# A helical minibinder for a Mycosphaerellales oxidoreductase domain protein

A helix-borne tryptophan marks one end of this site on an NADP-dependent oxidoreductase domain-containing protein from Mycosphaerellales. The site runs from there across hydrophobic helix and strand residues to an arginine and a short polar loop. The starting binder, 82 residues long, met it with its first two helices. All structures and binding effects described here were computed, and none was measured.

Target sequence: MPTHRGSILTAGLGRFAATDANAQAHFGPGAGERARELLATSVEKAKNAGFDVVTIDINPNEPGESLDRFLSTLRSGDFVGVNIGYGVRGHKEHTELFEKLLNHAWACKPGIKIMFSNGPDEVITAIKRSFPEAFAESN

Starting binder: SKEELEKLLEEAFLLQIELLDAMQRAGVVNVKEIIAFKRIYVDLKDMIEKGEDEEEVKKKIEEFKKILEEKIKEAEEIEASQ

Folding the sequences together gives this model.
């Protein structure tokens, strides 16, 4: 059994990528479904390495509601890290949302490990970079 | 080429990650700086996607990388002094 190493809270567009103009322009038709499938693979790989990944789908058309869900979740658990996905970080149109997520997460849990990913399939990569000791074991 | 610029921008992203890790190790995380670097990243990405002058964009990405490298060195010096 893998050693339990903690929980990671990740914020990404998820299913809302299907209706976000920036995600559709970047990823093409079906962006929300593809993002969810790729994220599920990362989550499974992270779990095999001992990390429980909790996902908050950010609706950029309802940023206050999304921020509230993110912060409520962050406060309710023992998270070792937060990851902000490319759909929020990589587009100019979501800059204010990115700022609010980061500022409030830091105020809520100062010193928490901050992570960024370049796609939902790269959440596992961000975890590897932030917790390399969890992946140094062979076999 | 556009592929070359995208590779350079990916290298800048990895430097941003390295900087974040160095800041966290040194206990000097500066959220305002992280936000500023995110703004620079998305501006450069937009320039690539719009097909702006590739030599000018390349120069800007290289300047961004240089700033990130300098900040990494600063954070590492703070860590070493602790």
């Amino acid at each position: 059994m893998p050693t339990h190493r903690g929980s990671i809270l990740t914020a990404g567009l998820g299913r809302f990528a299907a209706t976000d103009a920036n995600a559709q322009a970047h990823f093409g038709p079906g962006a929300g479904e593809r993002a969810r499938e790729l994220l599920a693979t990362s989550v499974e790989k992270a779990k095999n390495a001992g990390f429980d990944v909790v996902t908050i789908d950010i609706n950029p058309n309802e940023p206050g509601e999304s921020l509230d869900r993110f912060l409520s979740t962050l406060r309710s658990g023992d998270f070792v890290g937060v990851n902000i996905g490319y759909g929020v970080r990589g587009h100019k149109e979501h800059t204010e949302l990115f700022e609010k997520l980061l500022n409030h997460a830091w105020a809520c849990k100062p010193g928490i490990k901050i992570m960024f990913s370049n796609g939902p399939d790269e959440v596992i990569t961000a975890i590897k970079r932030s917790f390399p000791e969890a992946f140094a074991e062979s076999n | 080429s556009k592929e070359e610029l995208e590779k350079l921008l990916e290298e800048a992203f990895l430097l941003q990650i390295e900087l974040l890790d160095a800041m966290q190790r040194a206990g000097v995380v500066n959220v305002k700086e992280i936000i500023a670097f995110k703004r620079i990243y998305v501006d450069l990405k937009d320039m690539i996607e719009k097909g702006e002058d590739e030599e000018e964009v390349k120069k800007k990405i290289e300047e961004f990388k240089k700033i990130l490298e300098e900040k990494i060195k600063e954070a590492e010096e703070i860590e070493a002094s602790q």

Each mutant was made by swapping binder residues in the incumbent, the best design at that point, and was compared with it.

## 1. K45T

K45T was predicted to be deleterious. Lys45, on binder helix 2, had hydrogen-bonded to the backbone of target Gly90, whereas Thr45 only grazed Gly90 and Tyr86. Threonine was probably too short to reach its backbone partner.

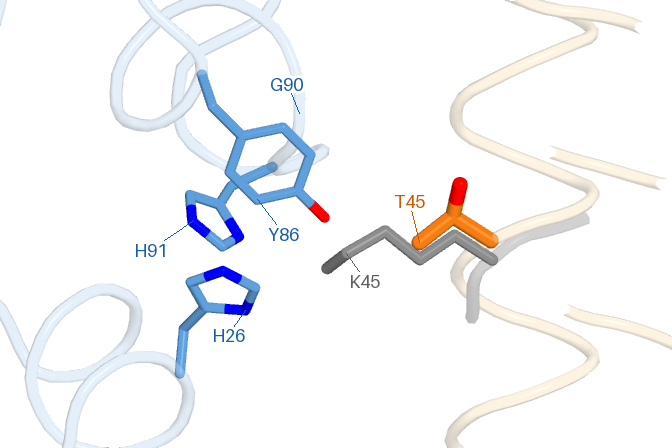
K45T near target Tyr86, Gly90 and His91, with the old side chain gray, the new one orange and target residues blue. Dashes in these pictures mark polar contacts in a single prediction; the discussion ignores those that don't recur across predictions.

## 2. F13L/K45P

F13L/K45P underperformed in silico. Phe13, on binder helix 1, had packed against target Arg89, Phe116 and Asn118, but the smaller leucine rested only on Tyr86. Pro45 lost the hydrogen bond to target Gly90 and may also have strained helix 2. New bonds from binder Gln16 and Tyr41 to target Arg89 did not make up the difference.

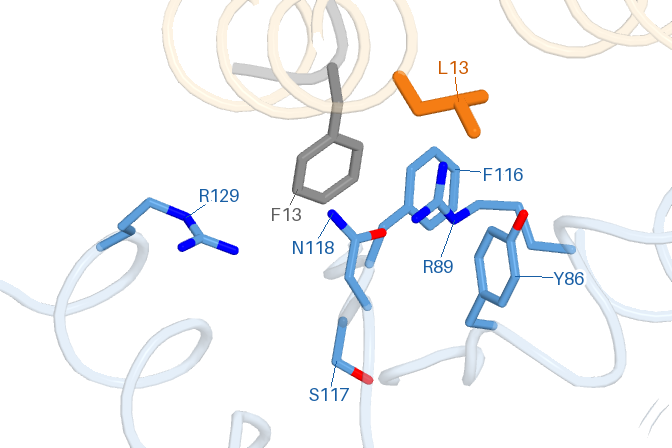
F13L among target Tyr86, Arg89, Phe116 and Asn118.

## 3. V42K

With V42K, computed binding went down sharply. Val42, on binder helix 2, had lain against target Gly90, His91 and Lys92, and the mutant had no reliable bound pose. A positive charge so near the target's Lys92 and Arg89 was a plausible cause.

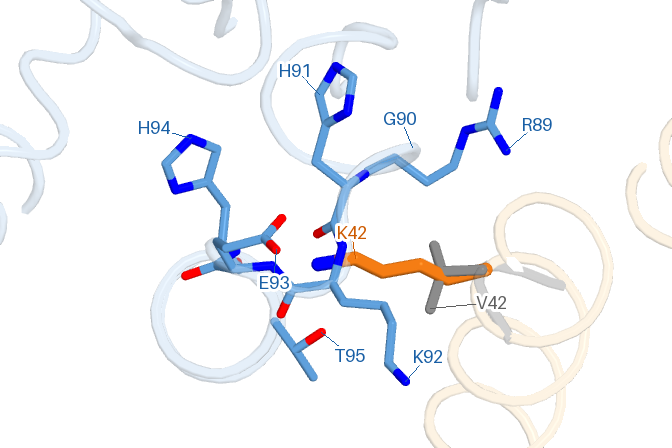
V42K laid onto the earlier design's pose, beside target Arg89, Gly90, His91 and Lys92.

## 4. L14F/Q24L/K45R

L14F/Q24L/K45R was computed to be strongly unfavorable, and the binder could not be placed with confidence. Gln24, on binder helix 1, had packed against target Lys113 and hydrogen-bonded to the backbone of Ile114, a bond that a leucine side chain cannot make. That made Q24L a suspect, although the swaps at Lys45 and peripheral Leu14 could also have contributed.

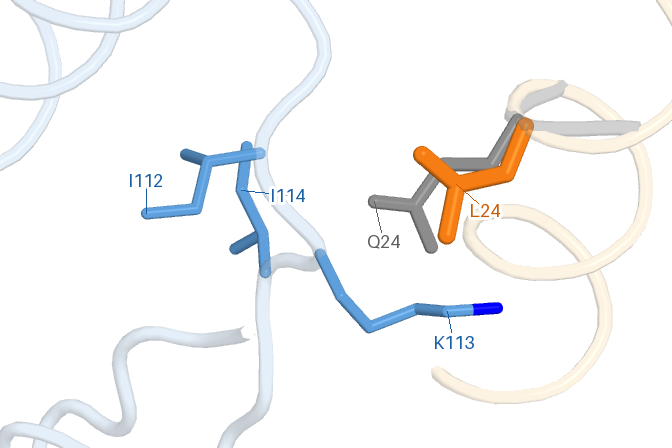
Q24L laid onto the earlier design's pose, near target Ile112, Lys113 and Ile114.

## 5. L14T/K45Q

L14T/K45Q was predicted to be neutral, so the incumbent stayed. Gln45 kept the hydrogen bond to target Gly90, suggesting that a long polar side chain could serve without a charge. Thr14 gave up only a faint contact with target Arg129. Elsewhere, binder Asp21 gained packing on Arg129, while Asp43 lost its salt bridge to target Lys92.

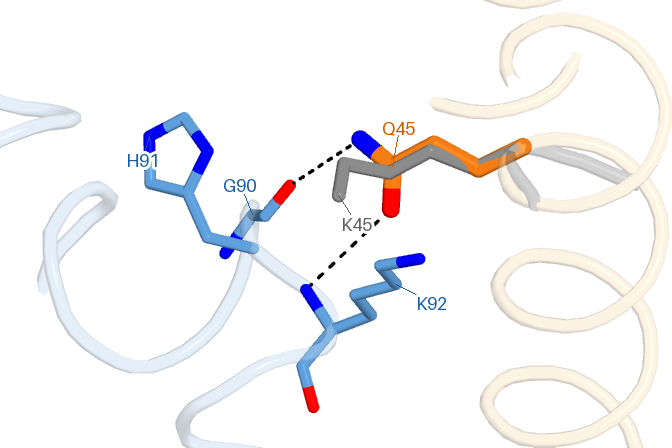
K45Q beside target Gly90, His91 and Lys92, with the old binder laid onto the new pose.

## 6. V29Y

Computed binding fell with V29Y. In the loop between the binder's first two helices, valine and tyrosine both packed against target Trp106, so the contacts did not explain the drop. The larger ring may have fitted the turn poorly.

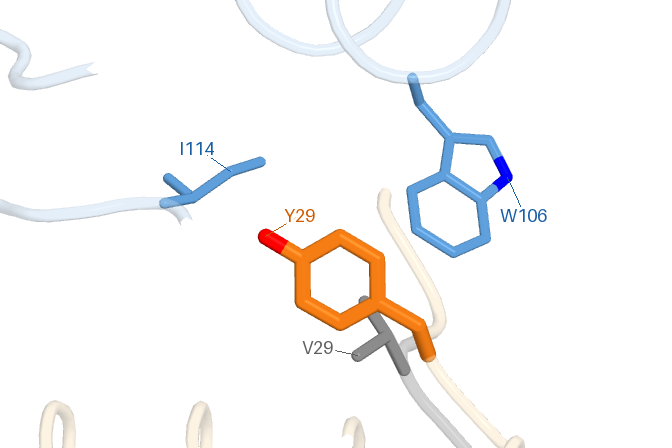
V29Y next to target Trp106 and Ile114.

## 7. K38Y/D43E

K38Y/D43E was computed to be unfavorable. Lys38, on binder helix 2, had hydrogen-bonded to target Thr95 and the backbones of Arg89 and His91. Tyrosine kept only the packing against Arg89 and Phe98, and binder Ile34 lost touch with target Leu102. Glu43 preserved the salt bridge to target Lys92, leaving the bulky ring as the likelier, though unproven, cause.

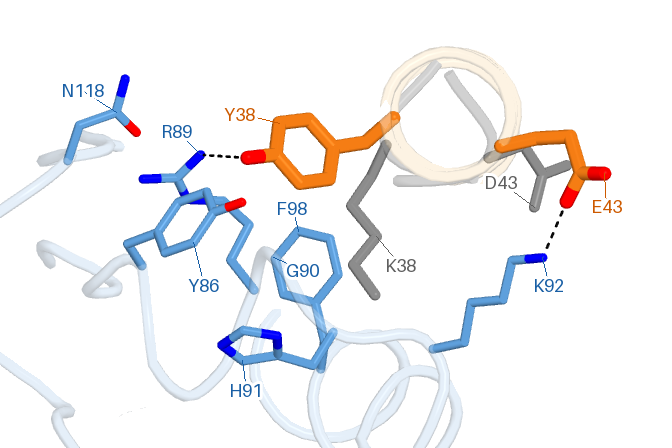
K38Y and D43E with target Arg89, His91, Lys92 and Phe98.

## 8. V31I/E56V/E62L

V31I/E56V/E62L outperformed the starting design in silico and became the incumbent. Ile31, early in binder helix 2, kept valine's packing against target Leu102 and Trp106 but not Asn103. Positions 56 and 62, on helix 3, made no lasting target contact before or after. The interface offered no clear explanation, and an effect on the binder's own fold was possible.

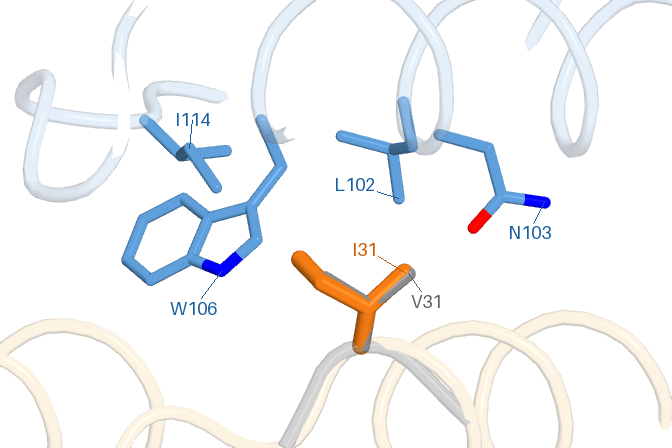
V31I beside target Leu102, Asn103 and Trp106.

## 9. F13Y

F13Y left computed binding about level and was not kept. Tyr13 retained phenylalanine's packing against target Arg89 and Asn118, and added hydrogen bonds to Arg89 and the Asn118 backbone. Binder Tyr41 also bonded to target Tyr86. Such bonds may only repay the cost of stripping water from polar groups.

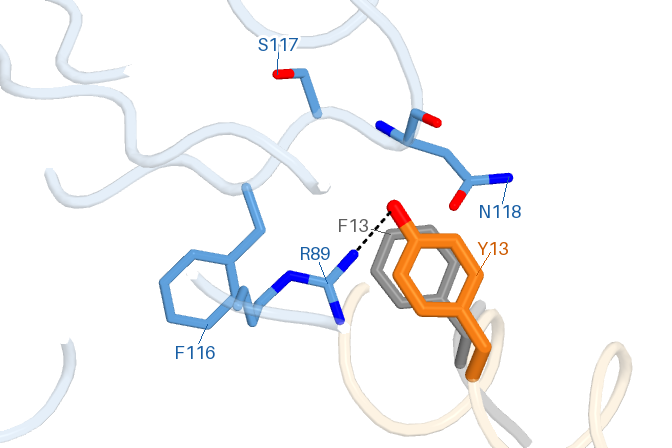
F13Y with target Arg89, Phe116 and Asn118.

## 10. I31P

The I31P mutant underperformed in silico. Proline still touched target Trp106 but lost isoleucine's contact with Leu102, while binder Leu20 gained one with Trp106. The compact proline ring probably covered this hydrophobic patch less well than a branched side chain.

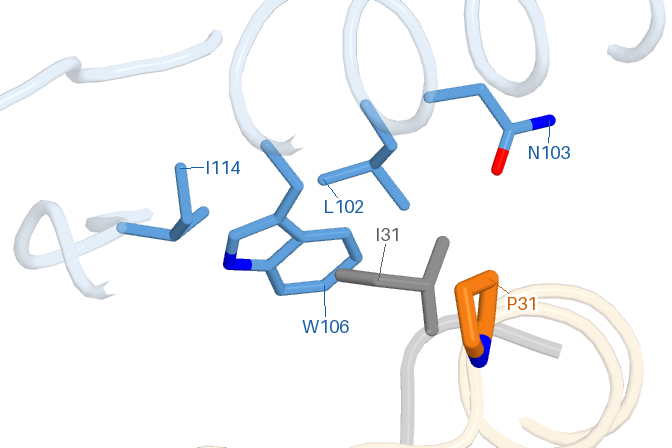
I31P near target Leu102 and Trp106.

## 11. F13Y/K38F/Y41K

F13Y/K38F/Y41K was predicted to be deleterious. Phe38 packed against target Arg89, Phe98 and Phe116 but could not replace lysine's hydrogen bonds to His91 and Thr95. Binder Lys41 barely reached target Tyr86, where tyrosine had packed, and Tyr13 contacted only Asn118. Since F13Y alone had been neutral, suspicion fell on the other two swaps.

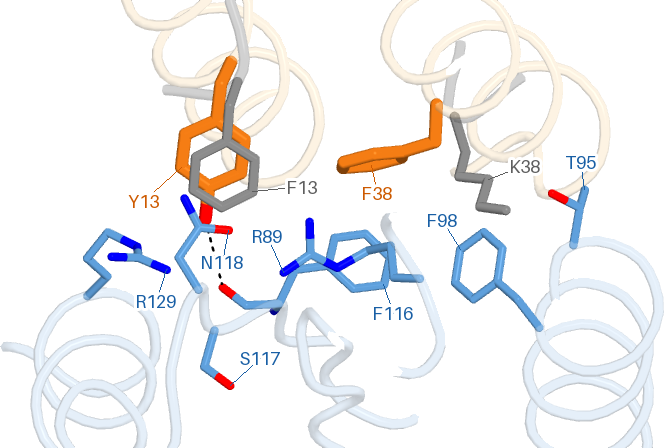
K38F and F13Y among target Arg89, Thr95, Phe98, Phe116 and Asn118.

## 12. E18D

E18D made no appreciable difference to computed binding and was dropped. Neither acid at this helix 1 position held a steady target contact, so shortening the side chain had little to disturb. Farther away, binder Asp46 picked up packing against target Lys92.

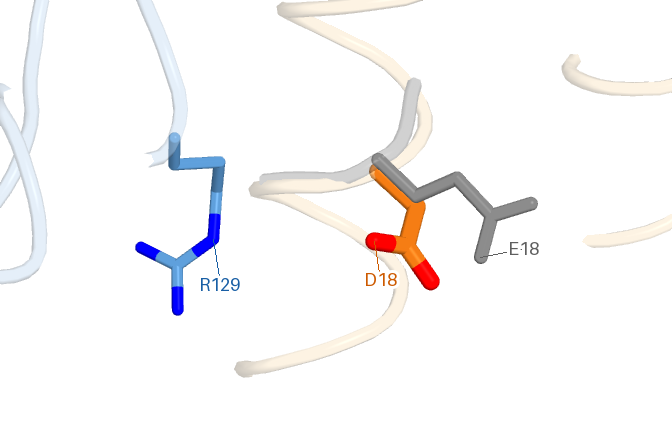
E18D and target Arg129.

## 13. I31V/L62E

I31V/L62E was predicted to be neutral, and the incumbent stood. Val31 packed against target Leu102 and Trp106 as isoleucine had, position 62 stayed off the interface, and binder Lys38 lost its bond to target His91. This mutant undid two of the three swaps in mutant 8, hinting that the remaining one, E56V, had supplied that gain indirectly.

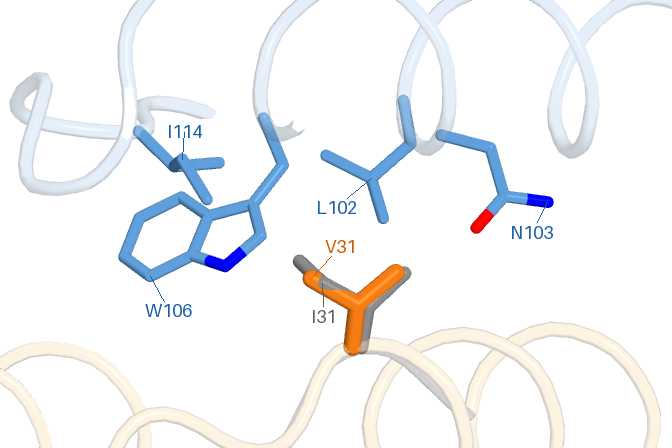
I31V against target Leu102 and Trp106.

## 14. F13W/V42F

Computed binding went up with F13W/V42F, and both swaps were carried forward. Where Phe13 had packed against target Arg89 and Asn118, Trp13 spread across Tyr86, Arg89 and Gly90 and hydrogen-bonded to Asn118. Phe42 lay on target Gly90, His91 and Lys92, as valine had.

Glycine leaves its backbone exposed, and broad rings may have covered this surface better, although neither swap was tested alone. The gain came despite binder Lys38 losing its bonds to target His91 and Thr95, and Tyr41 losing contact with target Tyr86.

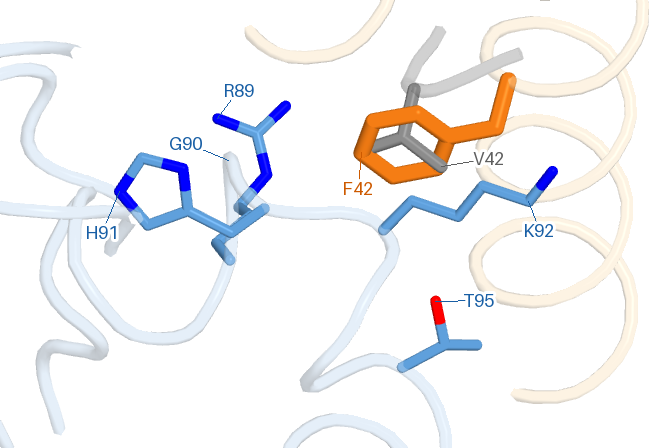
V42F beside target Gly90, His91 and Lys92.

## 15. Q24N

Q24N was computed to be unfavorable. Asparagine kept the contact with target Lys113 and the hydrogen bond to the Ile114 backbone, but lost glutamine's packing against Ile114. The extra methylene apparently let glutamine both bond to and lie along this strand. New contacts from binder Leu20 to target Met115 and from Lys38 to target Thr95 did not compensate.

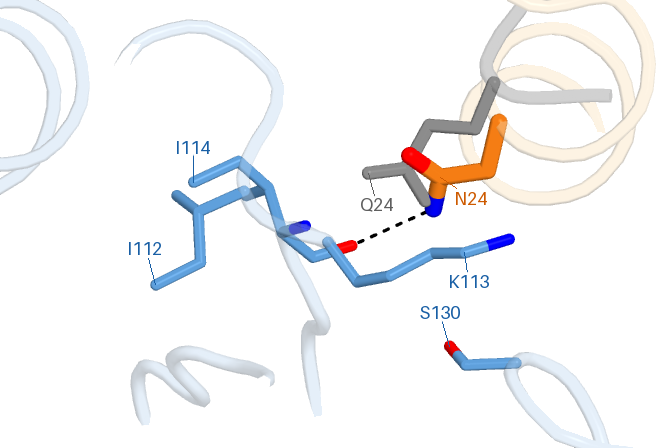
Q24N alongside target Lys113 and Ile114.

## 16. L14V/I35A/F42Y

L14V/I35A/F42Y underperformed by a wide margin in silico and yielded no trustworthy pose. Binder Leu14 had only brushed target Asn118, but Ile35 had packed against Glu99 and Phe42 against Gly90, His91 and Lys92. Alanine may have left a gap, or the tyrosine hydroxyl may have fitted badly; the effects could not be separated.

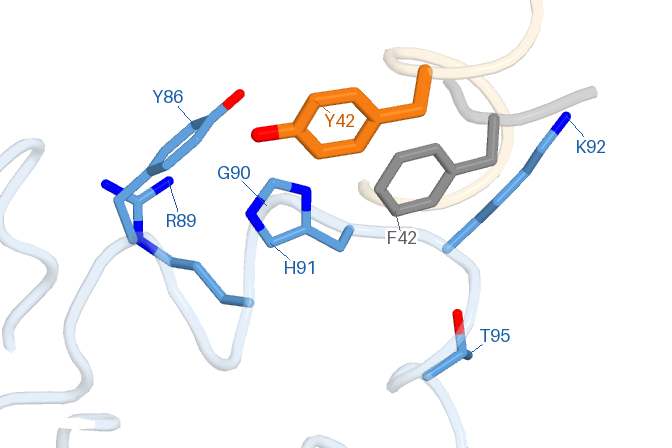
F42Y laid near target Gly90, His91 and Lys92.

## 17. K38N

K38N was predicted to be beneficial and gave the new incumbent. Lys38 had by then kept only its backbone bond to target Arg89 and its packing against Arg89 and Phe98. Asn38 touched just Phe98, so added contacts did not explain the gain. A small neutral amide may have been cheaper to bury than a positive charge beside an arginine.

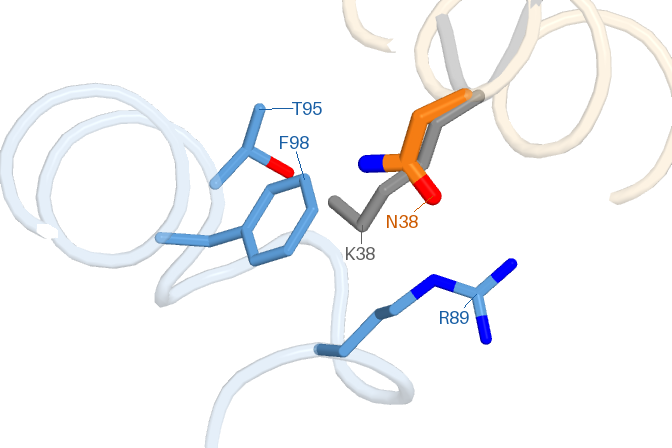
K38N with target Arg89, Thr95 and Phe98.

## 18. V29A/N38W

V29A/N38W was computed to be highly unfavorable. Ala29 still touched target Trp106, while Trp38 packed against Arg89, Thr95 and Phe98 and bonded to the Arg89 backbone. Despite some gains elsewhere, binder Trp13 lost target Gly90, Ile34 lost target Leu102, and Asp21 lost its salt bridge to target Arg129. The large ring may have displaced the helices, although the smaller Ala29 could share the blame.

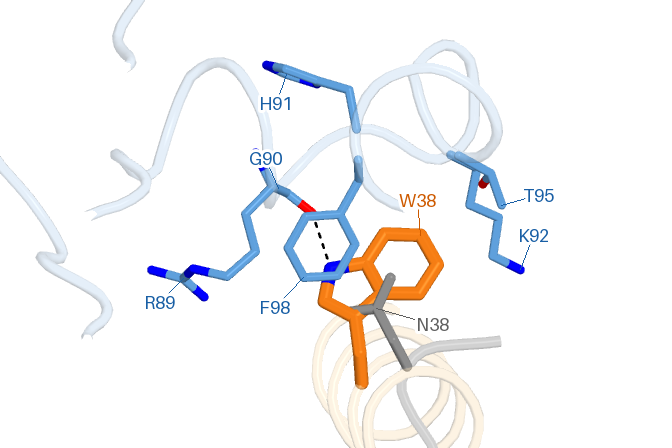
N38W among target Arg89, Thr95 and Phe98.

## The resulting design

Mutant 17 was the best overall, combining F13W/V31I/K38N/V42F/E56V/E62L. It far outperformed the starting design in silico, and its predicted interface was confident.

Final binder: SKEELEKLLEEAWLLQIELLDAMQRAGVVNIKEIIAFNRIYFDLKDMIEKGEDEEVVKKKILEFKKILEEKIKEAEEIEASQ

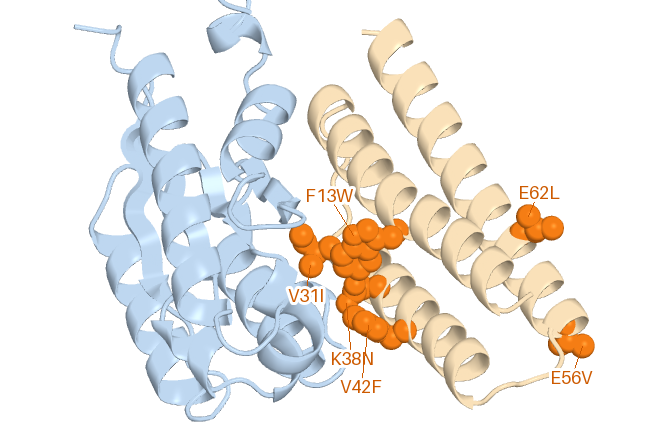
The whole final complex, with the target pale blue, the binder pale orange and side chains that differ from the start as orange spheres.

## What this target wants from a binder

The predictions favored a hydrophobic core, with binder Ile17, Leu20 and Ile34 covering target Phe116, Ile114 and Leu102. Beside target Trp106, they preferred valine to tyrosine at binder position 29, and valine or isoleucine to proline at 31. Around target Gly90, the favored pair was binder Trp13 and Phe42.

Among polar residues, the predictions favored glutamine at binder position 24, long enough to bond to and pack against target Ile114. At 38, asparagine did best once the two rings were in place. Position 45 tolerated lysine or glutamine, both of which reached the Gly90 backbone in early designs. In the final model, binder Asp21, Arg39 and Asp46 formed salt bridges with target Arg129, Glu99 and Lys92, respectively, and Ile35 packed against Glu99, though none was tested alone.

The predictions argued against lysine at binder position 42, threonine at 45 and a shorter amide at 24. Every mutant with an aromatic residue at 38 also underperformed, although each carried other swaps. More contacts did not reliably mean better computed binding.